# Shaping a nanobody against a PilZ domain-containing protein

How does a binder cover exposed hydrophobic side chains when carboxylates sit right beside them? That is the problem at this site on a PilZ domain-containing protein from Alphaproteobacteria, where strands and loops mix groups that gain from burial with groups that resist losing their water.

Our target is: MVSEGVRTVLSSMRKHNRRTMVQPAVLGIGSFDFECTAYDVSLGGIRIKADLPVERNASVYVQMRHRLRQNAKVVWAADGFMGLRFIDPPEKVKMGLGSLSNGLN

Our starting nanobody is: QWQLVESGGGLVQAGGSLRLSCTASGFTFSELLLGWYRQTAGNEREWVAWIYDDDSMKYADSVKGRFTISRDNAKNTVYLQMNSLKPEDTAVYYCAAAAKNEDTGVRYLYWGQGTPVTVSS

Folding the sequences together gives this model.
Amino acid sequence: MVSEGVRTVLSSMRKHNRRTMVQPAVLGIGSFDFECTAYDVSLGGIRIKADLPVERNASVYVQMRHRLRQNAKVVWAADGFMGLRFIDPPEKVKMGLGSLSNGLN
Amino acid sequence: QWQLVESGGGLVQAGGSLRLSCTASGFTFSELLLGWYRQTAGNEREWVAWIYDDDSMKYADSVKGRFTISRDNAKNTVYLQMNSLKPEDTAVYYCAAAAKNEDTGVRYLYWGQGTPVTVSS
Repeated sequence: MVSEGVRTVLSSMRKHNRRTMVQPAVLGIGSFDFECTAYDVSLGGIRIKADLPVERNASVYVQMRHRLRQNAKVVWAADGFMGLRFIDPPEKVKMGLGSLSNGLN
Repeated sequence: QWQLVESGGGLVQAGGSLRLSCTASGFTFSELLLGWYRQTAGNEREWVAWIYDDDSMKYADSVKGRFTISRDNAKNTVYLQMNSLKPEDTAVYYCAAAAKNEDTGVRYLYWGQGTPVTVSS
């Protein structure tokens, strides 16, 4: 049975098209920064791999390389992956994703 | 260069206790964030417990009240005291450390080799 949090992320992702990639990123939790890997991105959210303890709805940020931090909420975590929902406006998300946002709406 | 070495696993009867240890070398231990994870065959690795550098702690719901994480910075060792063990606690237990990369300031997650725990009914 799919959890409510997984359904929410899946519904949000259906509103935005997605780009699949494998890119290094930084995940911020509390006052700590962790290396992670980004796998899928849209203007609404991002799926990352990080084997870390997180709580649903935790406030985090993700940062691609040298770009702006993107504020997000943890929606789900499973199999070492996390689904994050961006809470920043789309124009800020585009700045944080850079060329990865080309063709995303 | 760095090492994480787990010990203390073994066979134990349900209701019993075990204490796992993980000794770290090649790190500035007091700055580590440390945790325990477990994995059963054919399944995902599951977070169990986590301890921060200020000694604050977090636990998975399935182990709250039964397991206790602690650290001894003088011995470069993190512990998992497992009480009231159940057959479903059977798994390979892994030590994990999040260490700061001095060049970037970003933490990377390092893993031990694992120590098997079997809880018989």

Numbering runs sequentially along each chain, without an antibody scheme. Every structure and outcome here comes from computational prediction of the interface, and none is measured.

At the start, the binder's CDR3 lies along the target strand from Phe32 to Glu35, while CDR1 meets that strand's two phenylalanines. CDR2 and the framework reach the target loop carrying Asp51, Pro53 and Glu55. Each design is built on, and compared with, the best so far, which we call the incumbent.

## Arginine in place of Val106

Given arginine in place of Val106, we would expect diminished binding. This CDR3 valine rests against the target's Val26, Asp33, Phe34 and Glu35, whereas the arginine design cannot be placed reliably. Despite the nearby acids, the spot seems to suit a compact hydrophobic group.

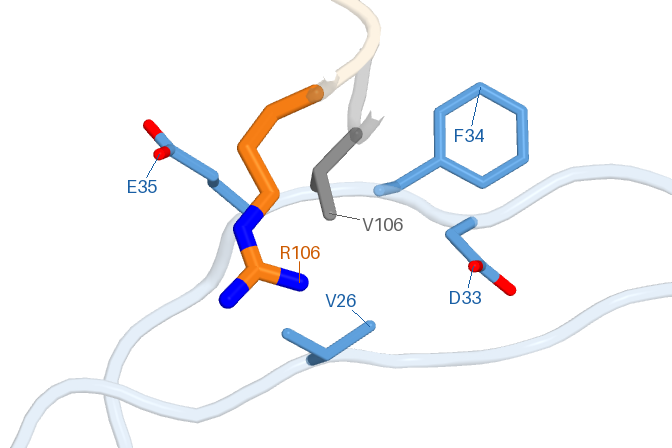
Arginine (orange) in place of Val106 (gray), with target Val26, Asp33, Phe34 and Glu35 (blue). Only one of the repeated predictions is pictured each time, with dashes for its possible hydrogen bonds; the text counts only contacts that most of the models share.

## Lysine in place of Arg107

Lysine in place of Arg107 leaves the predicted hold on the target looser. In CDR3, arginine lies against target Phe32 and Phe34 while its backbone hydrogen-bonds to those of Asp33 and Glu35. Lysine yields no dependable arrangement, suggesting that positive charge is not enough.

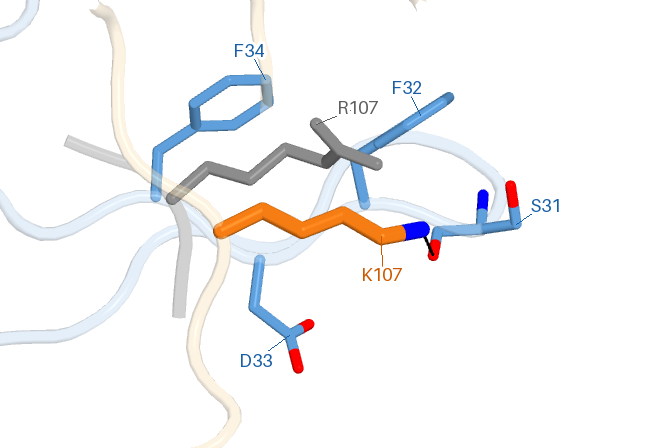
Lysine in place of Arg107, with target Ser31, Phe32, Asp33 and Phe34.

## Histidine in place of Lys58, leucine in place of Arg107

Following these two replacements, the nanobody is predicted to bind more weakly. They remove the CDR2 lysine that pairs with target Glu55 and the arginine covering the phenylalanines. The resulting geometry is uncertain, and we cannot apportion the loss.

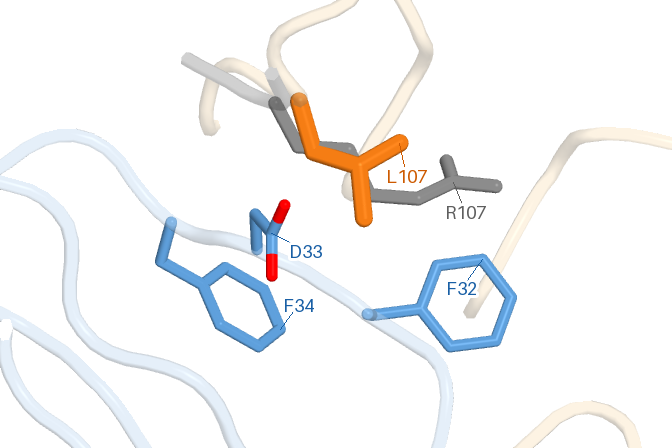
Leucine in place of Arg107, with target Phe32, Asp33 and Phe34.

## Isoleucine in place of Val106, methionine in place of Leu109

Isoleucine at 106 with methionine at 109: a far better predicted binder. Isoleucine keeps valine's contacts with target Val26, Phe34 and Glu35. Further along CDR3, leucine leans on target Asp51, while methionine only grazes Asp51 and Leu52. These contacts do not explain so large a gain. Both replacements go forward.

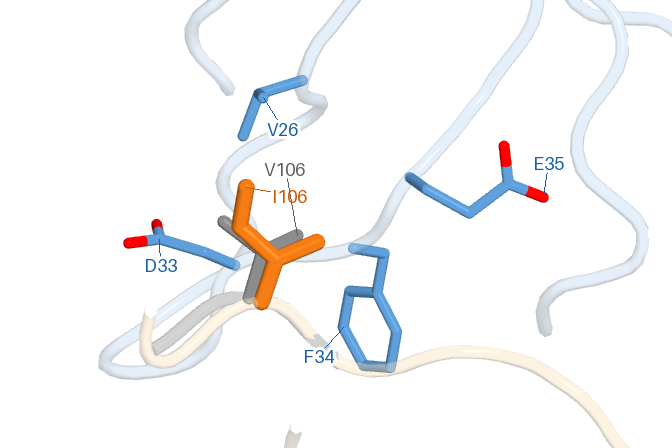
Isoleucine in place of Val106, with target Val26, Asp33, Phe34 and Glu35.

## Tyrosine in place of Trp50, isoleucine in place of Asp53

Applied to the new incumbent, this CDR2 pair is predicted to be severely detrimental. Trp50 sits against target Pro53, and Asp53 brushes target Phe32. Without them, no convincing complex emerges. A smaller ring may cover the proline poorly, but either replacement could be responsible.

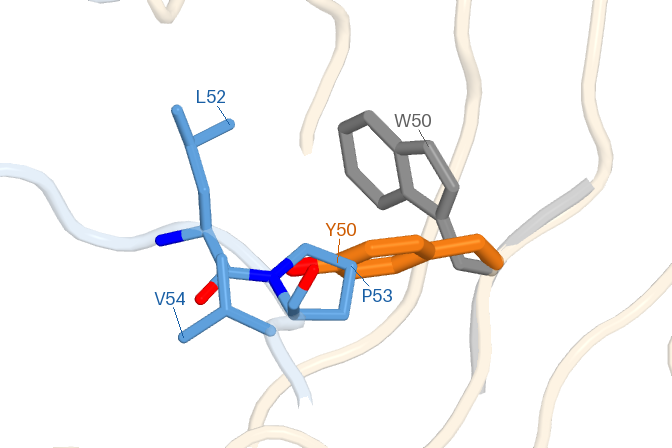
Tyrosine in place of Trp50, overlaid on the earlier pose, with target Leu52, Pro53 and Val54.

## Leucine in place of Met109

Given leucine back in place of Met109, we would expect greatly diminished binding. The faint contacts with target Asp51 and Leu52 give way to an uncertain placement. Since Ile106 remains, methionine itself matters here, perhaps because its flexible, unbranched chain fits more easily beside the loop.

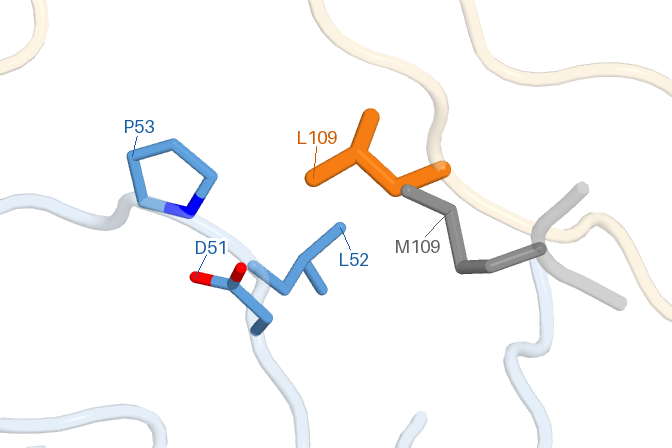
Leucine in place of Met109, with target Asp51, Leu52 and Pro53.

## Proline in place of Gly105

Proline in place of Gly105 leaves the modelled hold much looser. Glycine only skims target Asp33, yet the proline design finds no clear position. Proline's ring restricts the backbone and may distort CDR3 just before it meets the target strand.

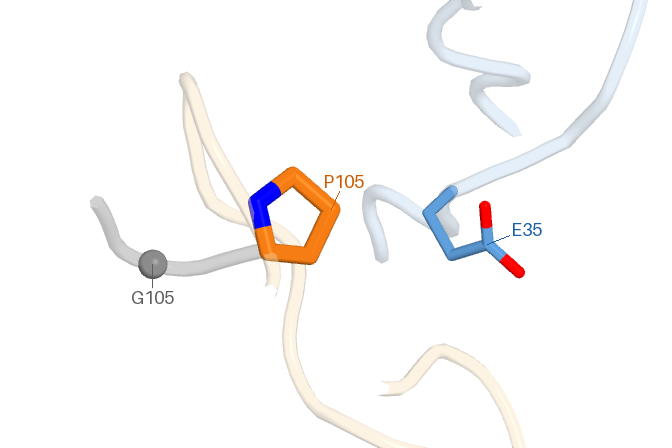
Proline in place of Gly105, overlaid on the earlier pose, with target Glu35.

## Glycine in place of Asp55

With glycine in place of Asp55, the nanobody is predicted to bind more strongly. Neither residue at this CDR2 position touches the target consistently, so contacts offer no explanation. Glycine may ease a turn, or shedding negative charge may help near an acidic site. Gly55 joins the incumbent.

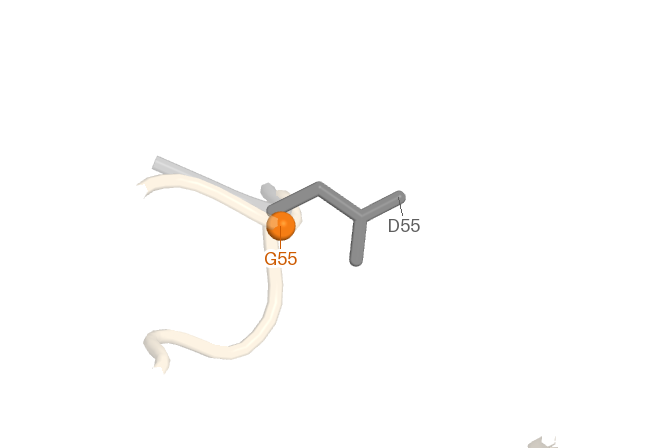
Glycine in place of Asp55, with no target residue close enough to draw.

## Phenylalanine in place of Leu33

Phenylalanine in place of Leu33: a far worse predicted binder. The CDR1 leucine nestles against target Phe32 and Phe34, and its replacement leaves the complex poorly defined. Aromatic rings often pair well, but there may be no room for another here.

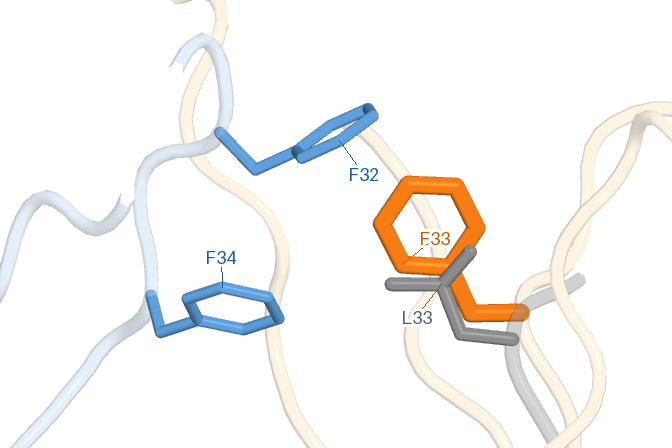
Phenylalanine in place of Leu33, with target Phe32 and Phe34.

## Phenylalanine in place of Trp50, methionine in place of Arg107

Applied together, these replacements are predicted to be roughly neutral for binding. Phenylalanine still covers target Pro53. Methionine keeps the backbone hydrogen bonds and lies along target Phe32, Asp33 and Phe34, so charge at 107 appears dispensable in this pairing. Elsewhere, the binder's Lys58 gains contact with Pro53 and its Trp111 leaves Asp51. The incumbent stays.

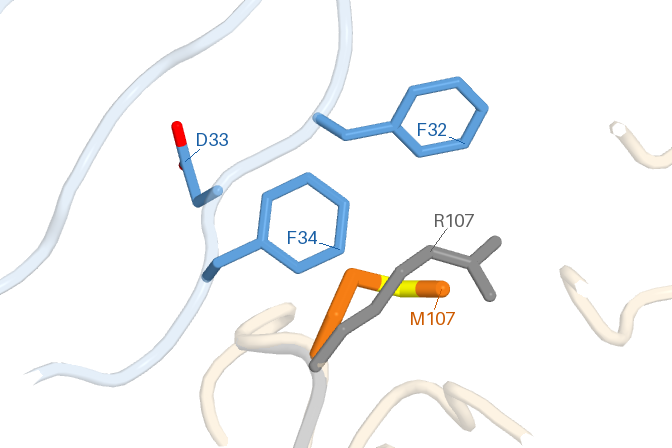
Methionine in place of Arg107, with target Phe32, Asp33 and Phe34.

## Tryptophan in place of Leu33

Given tryptophan in place of Leu33, we would expect sharply diminished binding. Leucine's fit against target Phe32 and Phe34 gives way to no trustworthy arrangement. As with phenylalanine, crowding is a plausible cause.

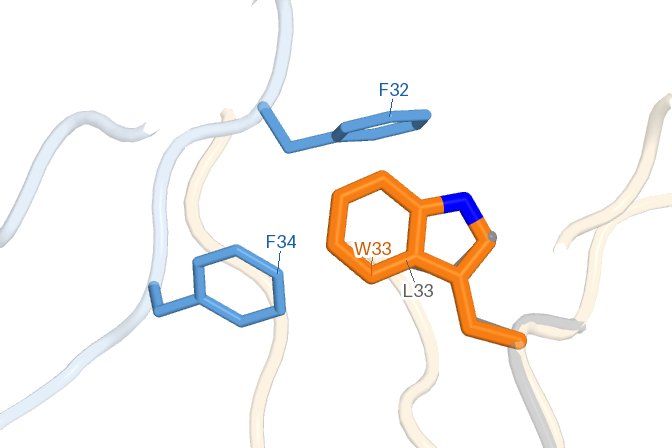
Tryptophan in place of Leu33, overlaid on the earlier pose, with target Phe32 and Phe34.

## Arginine in place of Tyr108

Arginine in place of Tyr108 leaves the predicted hold tighter. Both CDR3 side chains rest against target Glu35, but arginine adds a salt bridge, and the binder's Ile106 picks up contact with target Asp33. Complementing the carboxylate probably helps, and Arg108 is carried forward.

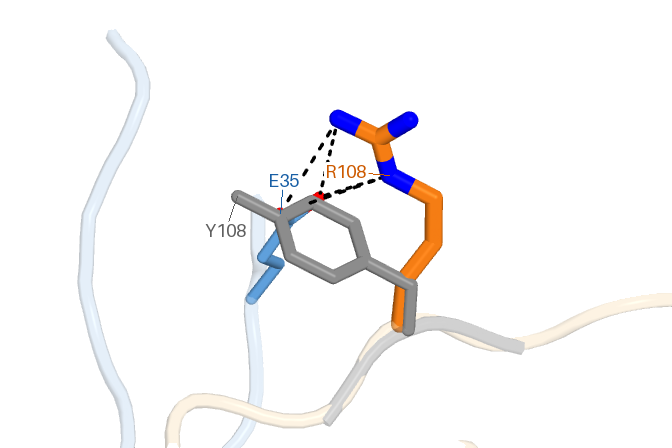
Arginine in place of Tyr108, with target Glu35.

## Leucine in place of Trp50, tyrosine in place of Arg108

Following these replacements, the nanobody is expected to bind far more weakly. It gives up the ring now covering target Leu52 and Pro53, along with the charge facing Glu35, and its placement becomes unreliable. Tyrosine has already ranked below arginine, but leucine's share is unknown.

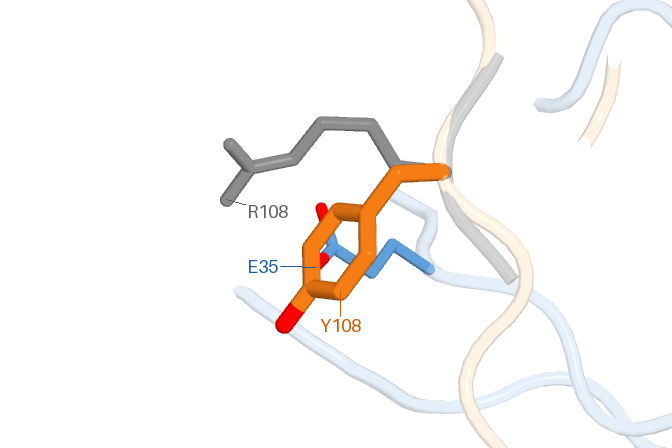
Tyrosine in place of Arg108, overlaid on the earlier pose, with target Glu35.

## Asparagine in place of Arg108

Asparagine in place of Arg108: a much worse predicted binder. The salt bridge disappears, and the short, neutral amide scarcely reaches target Glu35. Polarity alone seems insufficient.

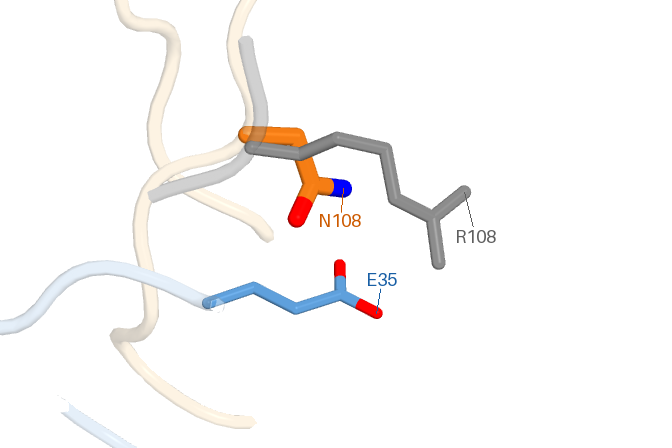
Asparagine in place of Arg108, with target Glu35.

## Valine in place of Leu33

Applied to the incumbent, valine in place of Leu33 is predicted to be strongly detrimental. Valine retains contact with target Phe32 but loses Phe34. Taken with the aromatic replacements, this suggests a narrow window of size.

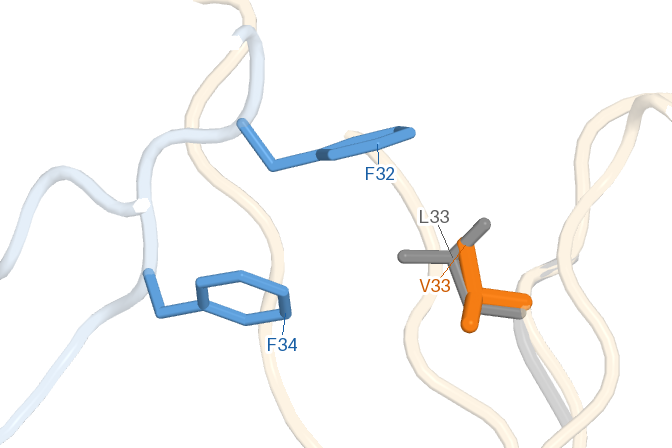
Valine in place of Leu33, with target Phe32 and Phe34.

## Methionine in place of Trp50, valine in place of Arg107

Given these two replacements, we would expect greatly diminished binding. One removes the ring over target Leu52 and Pro53, and the other shortens the chain across Phe32 and Phe34. With no well-defined complex, we cannot tell which costs more.

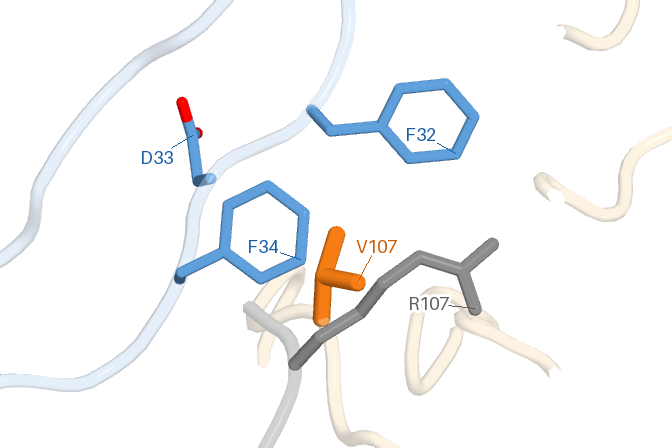
Valine in place of Arg107, with target Phe32, Asp33 and Phe34.

## Leucine in place of Arg107

Leucine in place of Arg107, now alone, leaves the computed hold much looser. It preserves the backbone hydrogen bonds and touches both target phenylalanines, although the binder's Ala98 loses contact with Phe34. That modest difference hardly accounts for the drop.

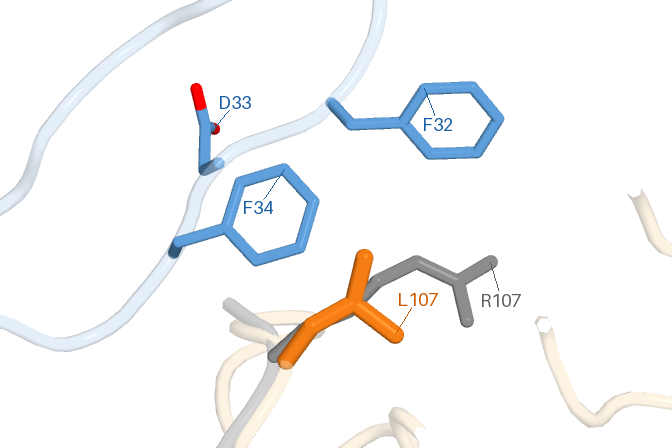
Leucine in place of Arg107, with target Phe32, Asp33 and Phe34.

## Serine in place of Arg107

With serine in place of Arg107, the nanobody is predicted to bind far more weakly. Serine still touches the target's phenylalanines and hydrogen-bonds to Asp33, but the backbone bond to Glu35 is lost and the binder shifts. Its Leu33 leaves target Phe34, its Tyr37 trades Asp51 for Pro53, and its Glu44 bonds to the backbone of Asp79, bringing like charges together. Position 107 may therefore help align the whole interface.

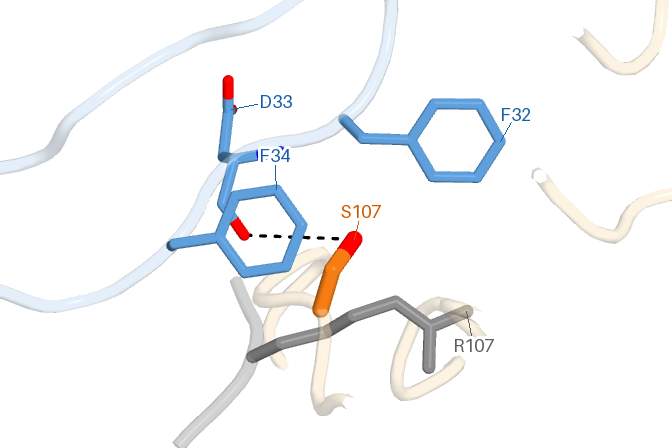
Serine in place of Arg107, with target Phe32, Asp33 and Phe34.

## Lysine in place of Arg108

Lysine in place of Arg108: essentially no change in predicted binding. Lysine lies against target Glu35 without the salt bridge, so a long, positive side chain may be sufficient. The incumbent keeps arginine.

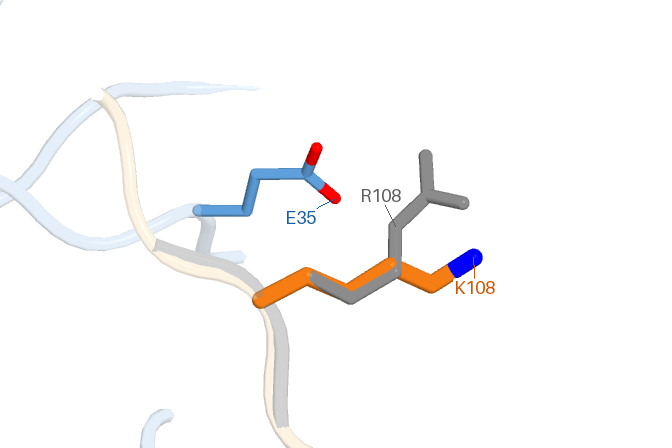
Lysine in place of Arg108, with target Glu35.

## What this target asks of a binder

The best design overall carries Gly55, Ile106, Arg108 and Met109. It has a confidently modelled interface and is predicted to bind far better than the start.

Its sequence is: QWQLVESGGGLVQAGGSLRLSCTASGFTFSELLLGWYRQTAGNEREWVAWIYDDGSMKYADSVKGRFTISRDNAKNTVYLQMNSLKPEDTAVYYCAAAAKNEDTGIRRMYWGQGTPVTVSS

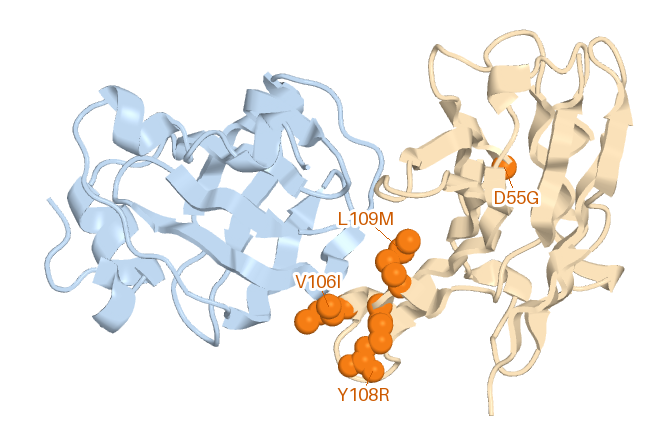
The final complex, with the target pale blue, the binder pale orange and side chains that differ from the start as orange spheres.

Along the target strand, the predictions favor backbone pairing with Asp33 and Glu35 and closely fitted cover for Phe32 and Phe34. That means leucine at binder position 33 and arginine at 107, where methionine is tolerated alongside Phe50. They also favor a compact hydrophobic residue at 106 and a long, positive one at 108, facing Glu35.

At the target loop, they favor methionine at binder position 109 and apparently tryptophan or phenylalanine at 50, though that position only changes in pairs. The framework supports this side: Tyr37 and Trp111 meet target Asp51, Trp47 meets Pro53, and Glu44 forms a salt bridge with Lys49. Away from direct contact, glycine is preferred to aspartate at binder position 55.

The predictions argue against aromatic rings or valine at 33, proline at 105, arginine at 106, lysine, leucine or serine at 107, asparagine or tyrosine at 108, and leucine at 109. Even a conservative replacement can be costly here, and positive charge appears to help only where it fits.